# Mutating a nanobody against sulfurtransferase TusD

The target, sulfurtransferase TusD from insect endosymbionts: MILNYCMMVNSPAYGKQQTKTALQFAKTLLKCNHHINTIFFYQDGVTNANCLHTSASDEINIVLAWCQLAQKFKIKLNICVSASIRRGIINTEQTKLFNIKNTSSGNIQPDFNLVGLGSFAQELFICNRFIQF

The starting nanobody, numbered sequentially rather than by an antibody scheme: EVQLVESGGGLVQPGGSLRLSCAASGRTSYFYRFGWFRQAPGKGRELVASIRDDQYDIYYPDSVEGRFTISRDNAKRMVYLQMNSLRAEDTAVYYCAAVALVGSNYYSNYWGQGTQVTVSS

Predicted complex (target, then binder):
Amino acid sequence: MILNYCMMVNSPAYGKQQTKTALQFAKTLLKCNHHINTIFFYQDGVTNANCLHTSASDEINIVLAWCQLAQKFKIKLNICVSASIRRGIINTEQTKLFNIKNTSSGNIQPDFNLVGLGSFAQELFICNRFIQF
Amino acid sequence: EVQLVESGGGLVQPGGSLRLSCAASGRTSYFYRFGWFRQAPGKGRELVASIRDDQYDIYYPDSVEGRFTISRDNAKRMVYLQMNSLRAEDTAVYYCAAVALVGSNYYSNYWGQGTQVTVSS
């Protein structure tokens, strides 16, 4: 039986183990021929969309890892707009709209989409299973 | 398993009010989120209200903002939708939905059978 999953990642890109666990879970799930419709990044999880993270040469680049997975398996990477703004994760349009100094292009990795909680709520009621990290 | 039973639907005149109720029963340790959806004939289901179990995260679409209010009573395992200033376009079957913990690891969704709301002069 093939199941459609929605995942929520509340954990930041770095500093906590839960995000690495979420990435491993997603990879295993896809290996088992299940589908992930959306990975929703909420609270501190929105930092997974920050393209300014730089990893050491012997570390996994978590942001890039999410993007590679999403590109290969056509997974939506959605970040909560309110959580993103509060944590300084913004796109180019928002830098202009909020008159934010010292940046002209924002810091959201292009693979990630800003969404409101309504979009997340609808997807949550539609997917077969939902899991949080 | 979780079961959801809606009540309170009916016929109402434009500008009137109705209060829908949803009783949640069954074996779960935790409800994560409740929602009310509606479906008019020939249309898809539309989310009209959503509330997280702790009641801090509430959502309404623009079409009902200011007219509809979702609430819950944790002690009675009830979810309510207060609908005010009803319009003909609010006519639909209204469904209660819940996302609840299954086992120890993941959540699943559950739906009621729906209750008809008709706004007509």

All structures and binding changes here are computed predictions, not laboratory measurements.

## 1. Y107I

The binder's Y107, in CDR3, packs against the target's F130 and shares a backbone hydrogen bond with it. Swap in isoleucine and the predicted binding is far weaker than the starting design's. No reliable pose emerges. Isoleucine keeps the backbone groups, so the loss probably lies in the aromatic side chain.

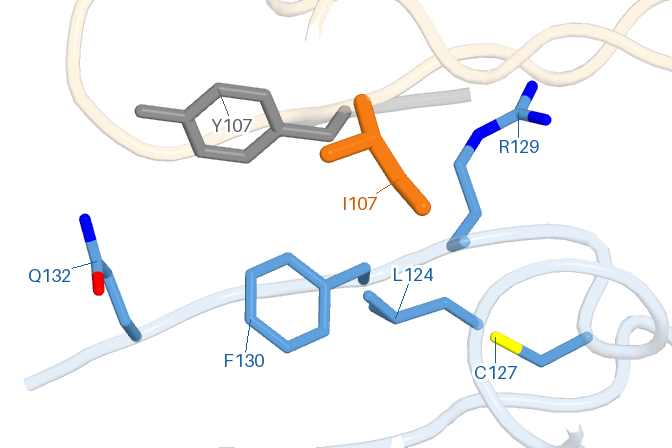
Y107I near the target's R129, F130 and Q132, with the old side chain gray, the new one orange and target residues blue. Dashes in these pictures mark polar contacts in a single prediction; a bond that most other predictions lack is treated as absent in the text.

## 2. A98E

A98, in CDR3, only grazes the target's F125. The A98E mutant is expected to bind far less avidly than the running best, still the starting design. Its placement is uncertain; a larger, charged side chain may fit poorly at the loop's base.

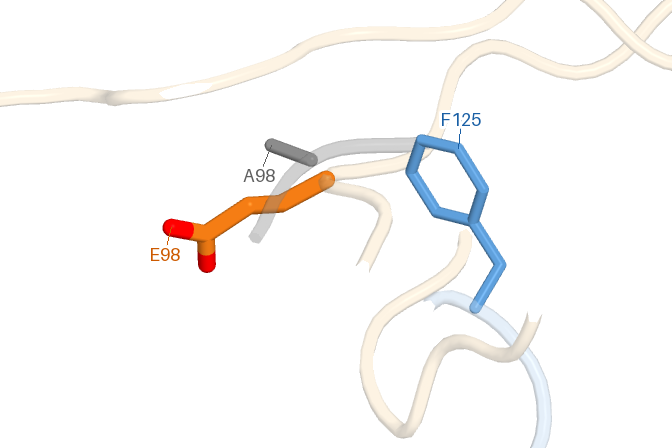
A98E laid onto the earlier design's pose, beside the target's F125.

## 3. F34Y/V99P

Consider F34Y/V99P. In CDR1, F34 brushes the target's F125, while V99 in CDR3 rests on the target's L124 and F125. The pair badly hurts predicted binding and leaves no dependable complex. Proline may distort CDR3, but the added hydroxyl at 34 could also be responsible.

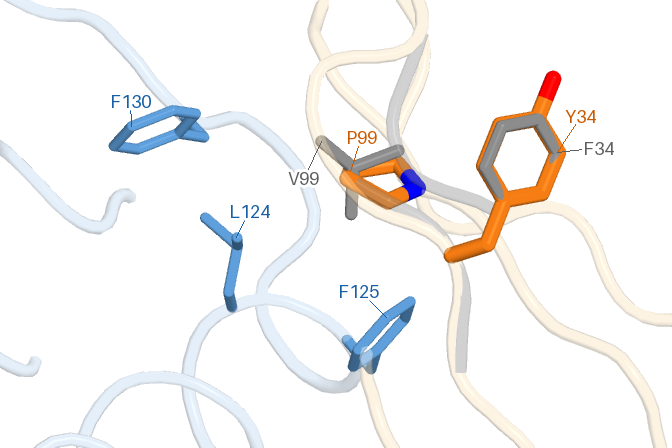
F34Y/V99P laid onto the earlier design's pose, near the target's L124, F125 and F130.

## 4. R33S/N109F

R33 in CDR1 and N109 in CDR3 both lie against the target's F125, and N109 hydrogen-bonds to the backbone of F125 and C127. Predicted affinity for R33S/N109F falls far below the running best. The pose is unresolved. Phenylalanine cannot make side-chain hydrogen bonds like asparagine's, a plausible cause, though R33S is not tested alone.

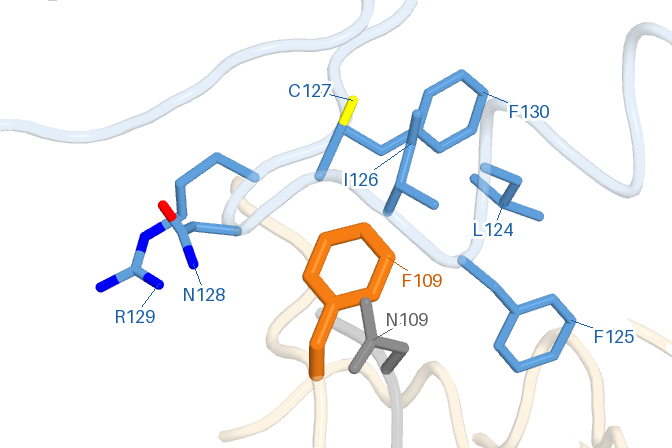
N109F beside the target's L124 to F130.

## 5. R33G/N109T

Here R33 becomes glycine and N109 threonine, again altering two neighbors of the target's F125. For this variant, predicted affinity improves, and it becomes the running best.

T109 preserves the packing and the hydrogen bonds to the target's F125 and C127, while G33 hardly reaches F125. The binder's S50, R52 and Y59 gain contacts with the target's F125, F120 and L117, respectively. Removing arginine may let CDR2 settle closer while threonine maintains the polar anchor, but their contributions cannot be separated.

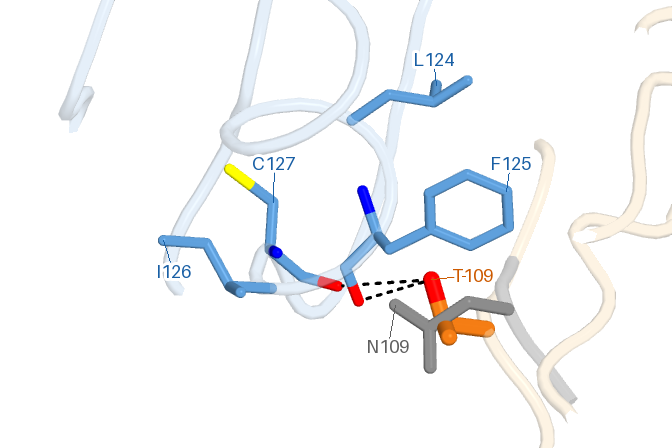
N109T beside the target's L124, F125, I126 and C127.

## 6. D57T

D57, in CDR2, sits against the target's L117. In the D57T variant, modelled recognition of the target is better, so the mutation is carried forward.

T57 still touches that leucine, and an uncharged side chain with a methyl group probably suits it better than a carboxylate. The binder's T109 adds a backbone hydrogen bond with the target's N128, while R52 leaves the target's F120.

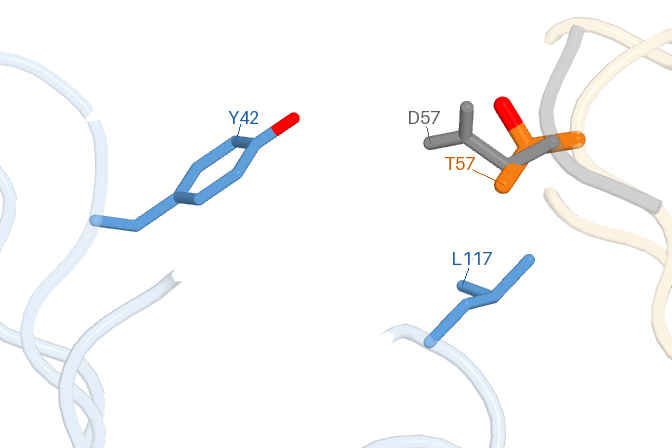
D57T with the target's Y42 and L117.

## 7. F34M/G103S

F34 skims the target's F125, and G103 in CDR3 has no lasting target contact. Swap in F34M/G103S and the result is a stronger predicted binder, the new running best.

Neither position gains contacts. Instead, the binder's N105 forms hydrogen bonds with the backbone of the target's Q132, and Y106 hydrogen-bonds to the target's R129 while leaving I131. Either mutation may act indirectly, by adjusting how CDR3 lies.

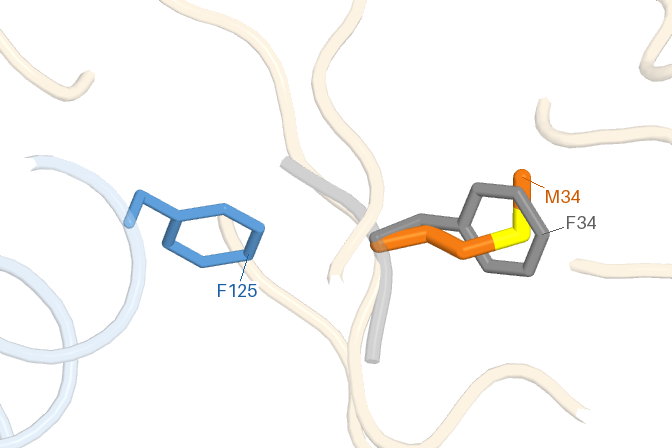
F34M near the target's F125.

## 8. A97F/T109I

A97 in CDR3 and T109 both contact the target's F125, and T109 hydrogen-bonds to the target's backbone at F125, C127 and N128. The A97F/T109I mutant is predicted to bind far less avidly than the running best. No convincing pose is found. Isoleucine lacks threonine's hydroxyl and phenylalanine may crowd F125; either could suffice.

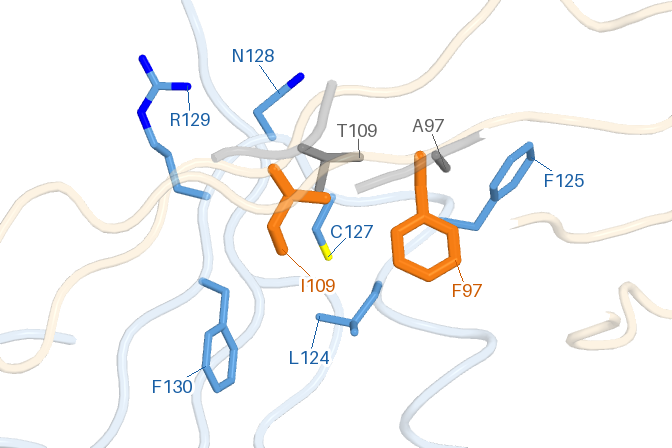
A97F/T109I near the target's L124, F125 and C127 to F130.

## 9. G35D/I58P

Take G35D/I58P. G35 in CDR1 lightly touches the target's F125, as I58 in CDR2 does the target's L117. Together the mutations greatly harm predicted binding.

D35 presses on the target's F125, and P58 makes no steady contact. The binder's Y32, S50 and T57 lose the target's L124, F125 and L117, respectively, despite new contacts from L47, Q55 and Y107. A carboxylate against an aromatic ring, or a proline bending CDR2, could explain the shift.

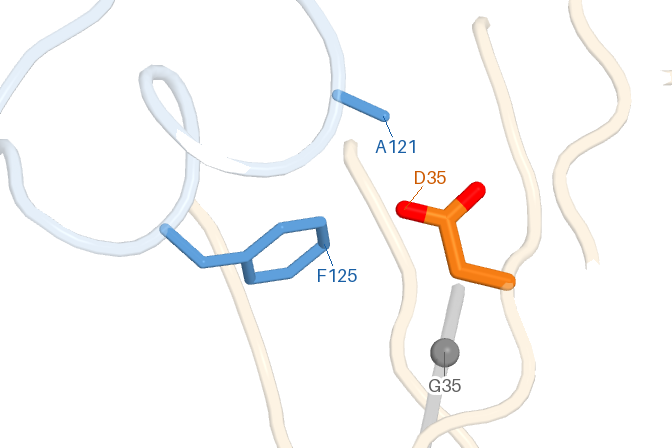
G35D with the target's A121 and F125.

## 10. G35M

This time G35, at the edge of the target's F125, changes alone. Predicted affinity for G35M shows a steep decline from the running best, with no trustworthy pose. Methionine is uncharged and hydrophobic, so the likely problem is size: glycine seems to leave room for the target's ring.

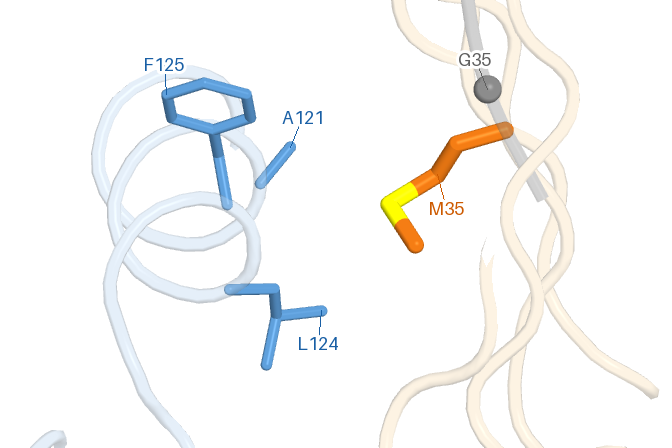
G35M with the target's A121, L124 and F125.

## 11. N105D/Y106R

In CDR3, N105 packs on the target's I131 and hydrogen-bonds to Q132. Y106 lies against the target's Y5 and R129, hydrogen-bonding to the latter. For N105D/Y106R, computed affinity drops sharply.

D105 retains only the backbone-to-backbone bond, R106 touches the target's I131 instead, and the binder's V99 loses the target's F130. Aspartate lacks asparagine's side-chain hydrogen-bond donor, and arginine may be repelled by the target's R129; both could contribute.

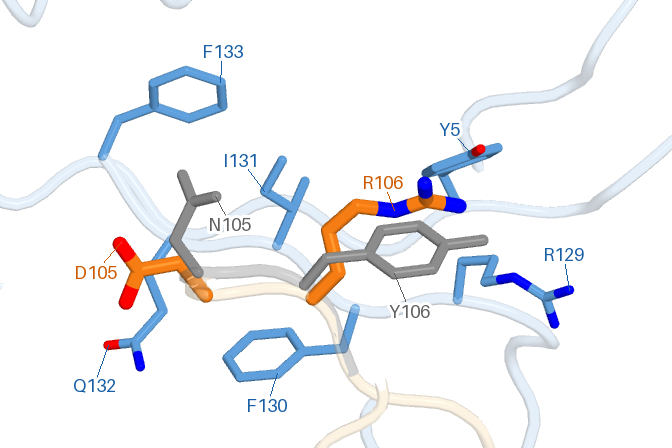
N105D/Y106R with the target's Y5 and R129 to F133.

## 12. Y107R

Y107 still meets the target's F130 through packing and a backbone bond. In the Y107R variant, predicted recognition is far poorer, and no stable placement emerges. Arginine is long enough to reach, but its flexible, charged side chain probably replaces an aromatic ring poorly here.

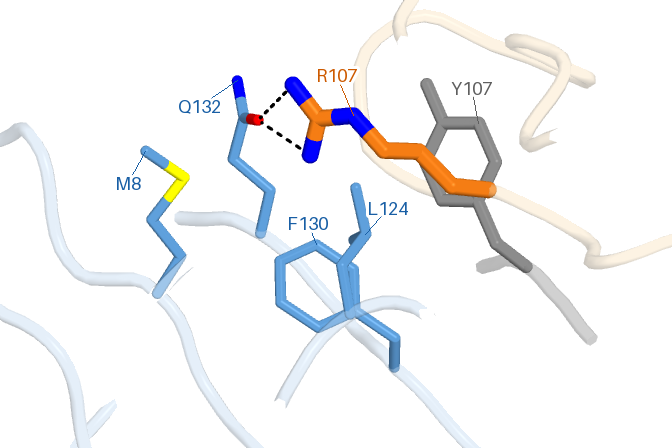
Y107R with the target's M8, L124, F130 and Q132.

## 13. T57S/N105H

T57 covers the target's L117, while N105 engages the target's I131 and Q132. Swap in T57S/N105H and the binder is predicted to be weaker.

S57 loses its contact, and H105 merely brushes the target's F130 and I131, without the Q132 bonds. The binder's Y59 and V99 also lose contacts, though R52 regains the target's F120. The missing methyl and the lost hydrogen bonds are both plausible causes.

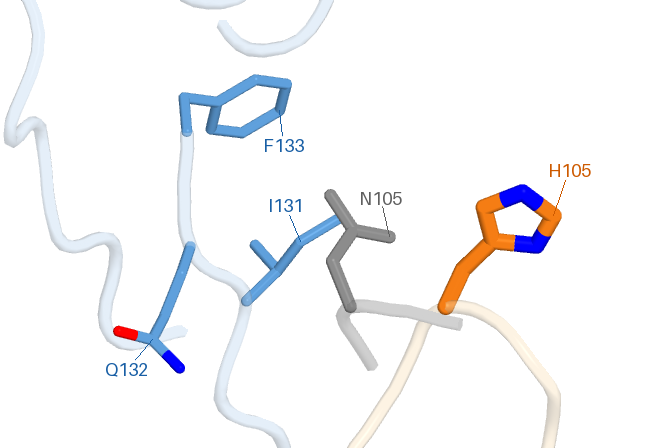
N105H beside the target's I131, Q132 and F133.

## 14. Y32T/A98I

Y32, in CDR1, spans the target's F120, L124, F130 and Q132, whereas A98 scarcely meets the target's F125. The Y32T/A98I mutant is expected to bind far less avidly than the running best, and its pose is uncertain. Threonine is probably too short to cover that patch, and isoleucine may crowd the base of CDR3.

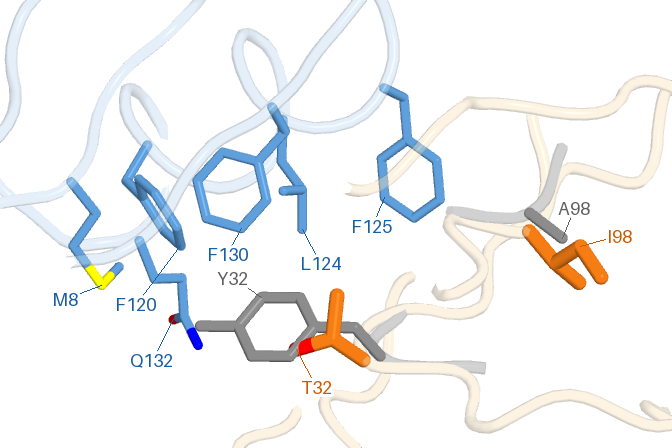
Y32T/A98I near the target's M8, F120, L124, F125, F130 and Q132.

## 15. G35E/N105S

Now consider G35E/N105S, which changes the glycine beside the target's F125 and the asparagine bonded to the target's Q132. It severely hurts predicted binding, giving no credible complex. Glutamate fits the pattern of poorly tolerated bulk at 35, although the shorter serine may also weaken the hold on Q132.

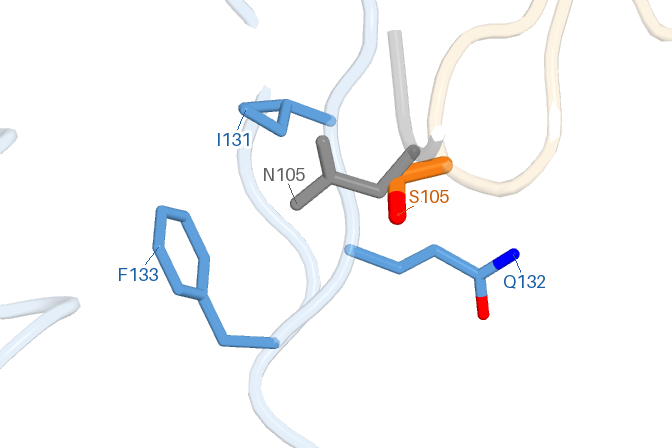
N105S beside the target's I131, Q132 and F133.

## 16. Y107I

Y107I returns, now on the running best, where tyrosine still lies against the target's F130. Predicted affinity again declines steeply, with no reliable pose. The apparent need for this ring persists despite the mutations gathered elsewhere.

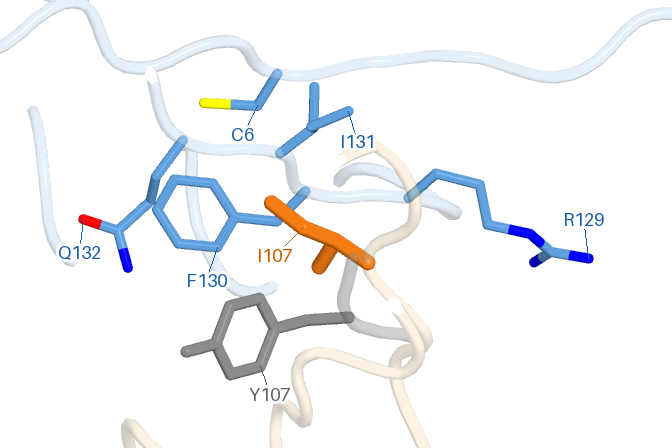
Y107I laid onto the earlier design's pose, near the target's C6 and R129 to Q132.

## 17. Y59D

Y59, in CDR2, packs against the target's L117 and G118. For the Y59D variant, modelled affinity declines.

D59 touches the target's A121 instead, and the binder's T57 loses the target's L117. New contacts from Y106 and S108 to the target's I131 and R129 do not compensate. A short, charged side chain probably covers this nonpolar patch poorly.

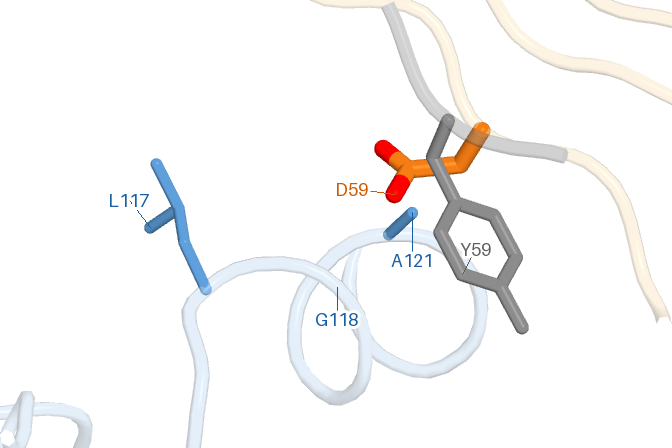
Y59D with the target's L117, G118 and A121.

## 18. Y32E/Y59F

Y32 lies across the target's F120, L124, F130 and Q132, and Y59 across the target's L117 and G118. In the Y32E/Y59F variant, predicted recognition is far poorer, and the pose is unresolved. Glutamate against a largely hydrophobic patch is the likelier cause, since F59 keeps its ring, but neither mutation is isolated.

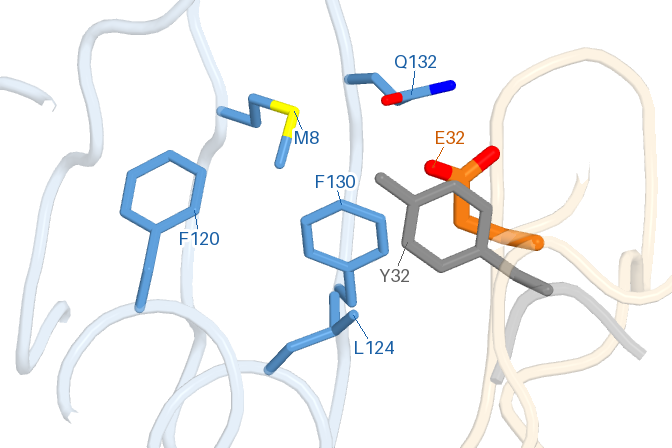
Y32E with the target's M8, F120, L124, F130 and Q132.

## What the target wants

The best design is mutant 7, which carries R33G/F34M/D57T/G103S/N109T and is predicted to bind far better than the start, with a confidently modelled interface.

Its sequence: EVQLVESGGGLVQPGGSLRLSCAASGRTSYFYGMGWFRQAPGKGRELVASIRDDQYTIYYPDSVEGRFTISRDNAKRMVYLQMNSLRAEDTAVYYCAAVALVSSNYYSTYWGQGTQVTVSS

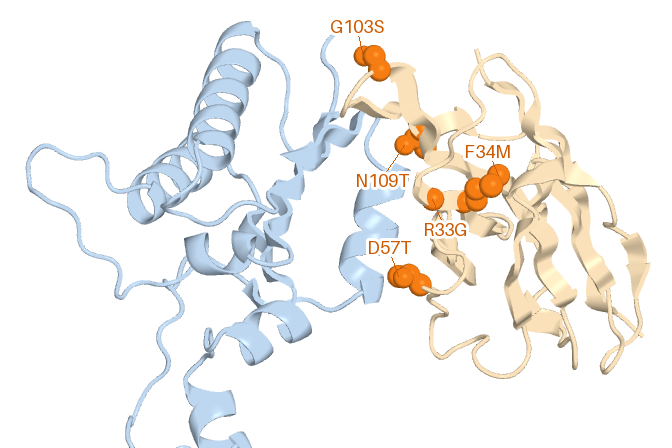
The final complex, with the target pale blue, the binder pale orange and side chains that differ from the start as orange spheres.

The predictions favor a close, mostly nonpolar fit around the target's helical F125, supplied by the binder's F37, S50, A97, V99 and T109. Glycine at binder position 35 appears to leave necessary room, and alanine is the safest choice at 97 and 98. Along the same helix, the binder's L47 meets A121 and Q122, while threonine at 57 and tyrosine at 59 are favored over aspartate against L117.

At the target's terminal strand, the predictions favor aromatic side chains and backbone hydrogen bonds. The binder's Y32 and Y107 contact the target's F130, Y106 holds R129, and N105 bonds to Q132. Binder position 109 appears to need a compact hydrogen-bond donor, such as threonine, for the target's backbone at F125 and C127.

The predictions argue against bulk at 35, charge against the hydrophobic patches and replacing Y107 with isoleucine or arginine. Nonpolar residues at 109, prolines at 58 or 99 and changes to Y32, N105 or Y106 also look risky, though that evidence comes only from paired mutations.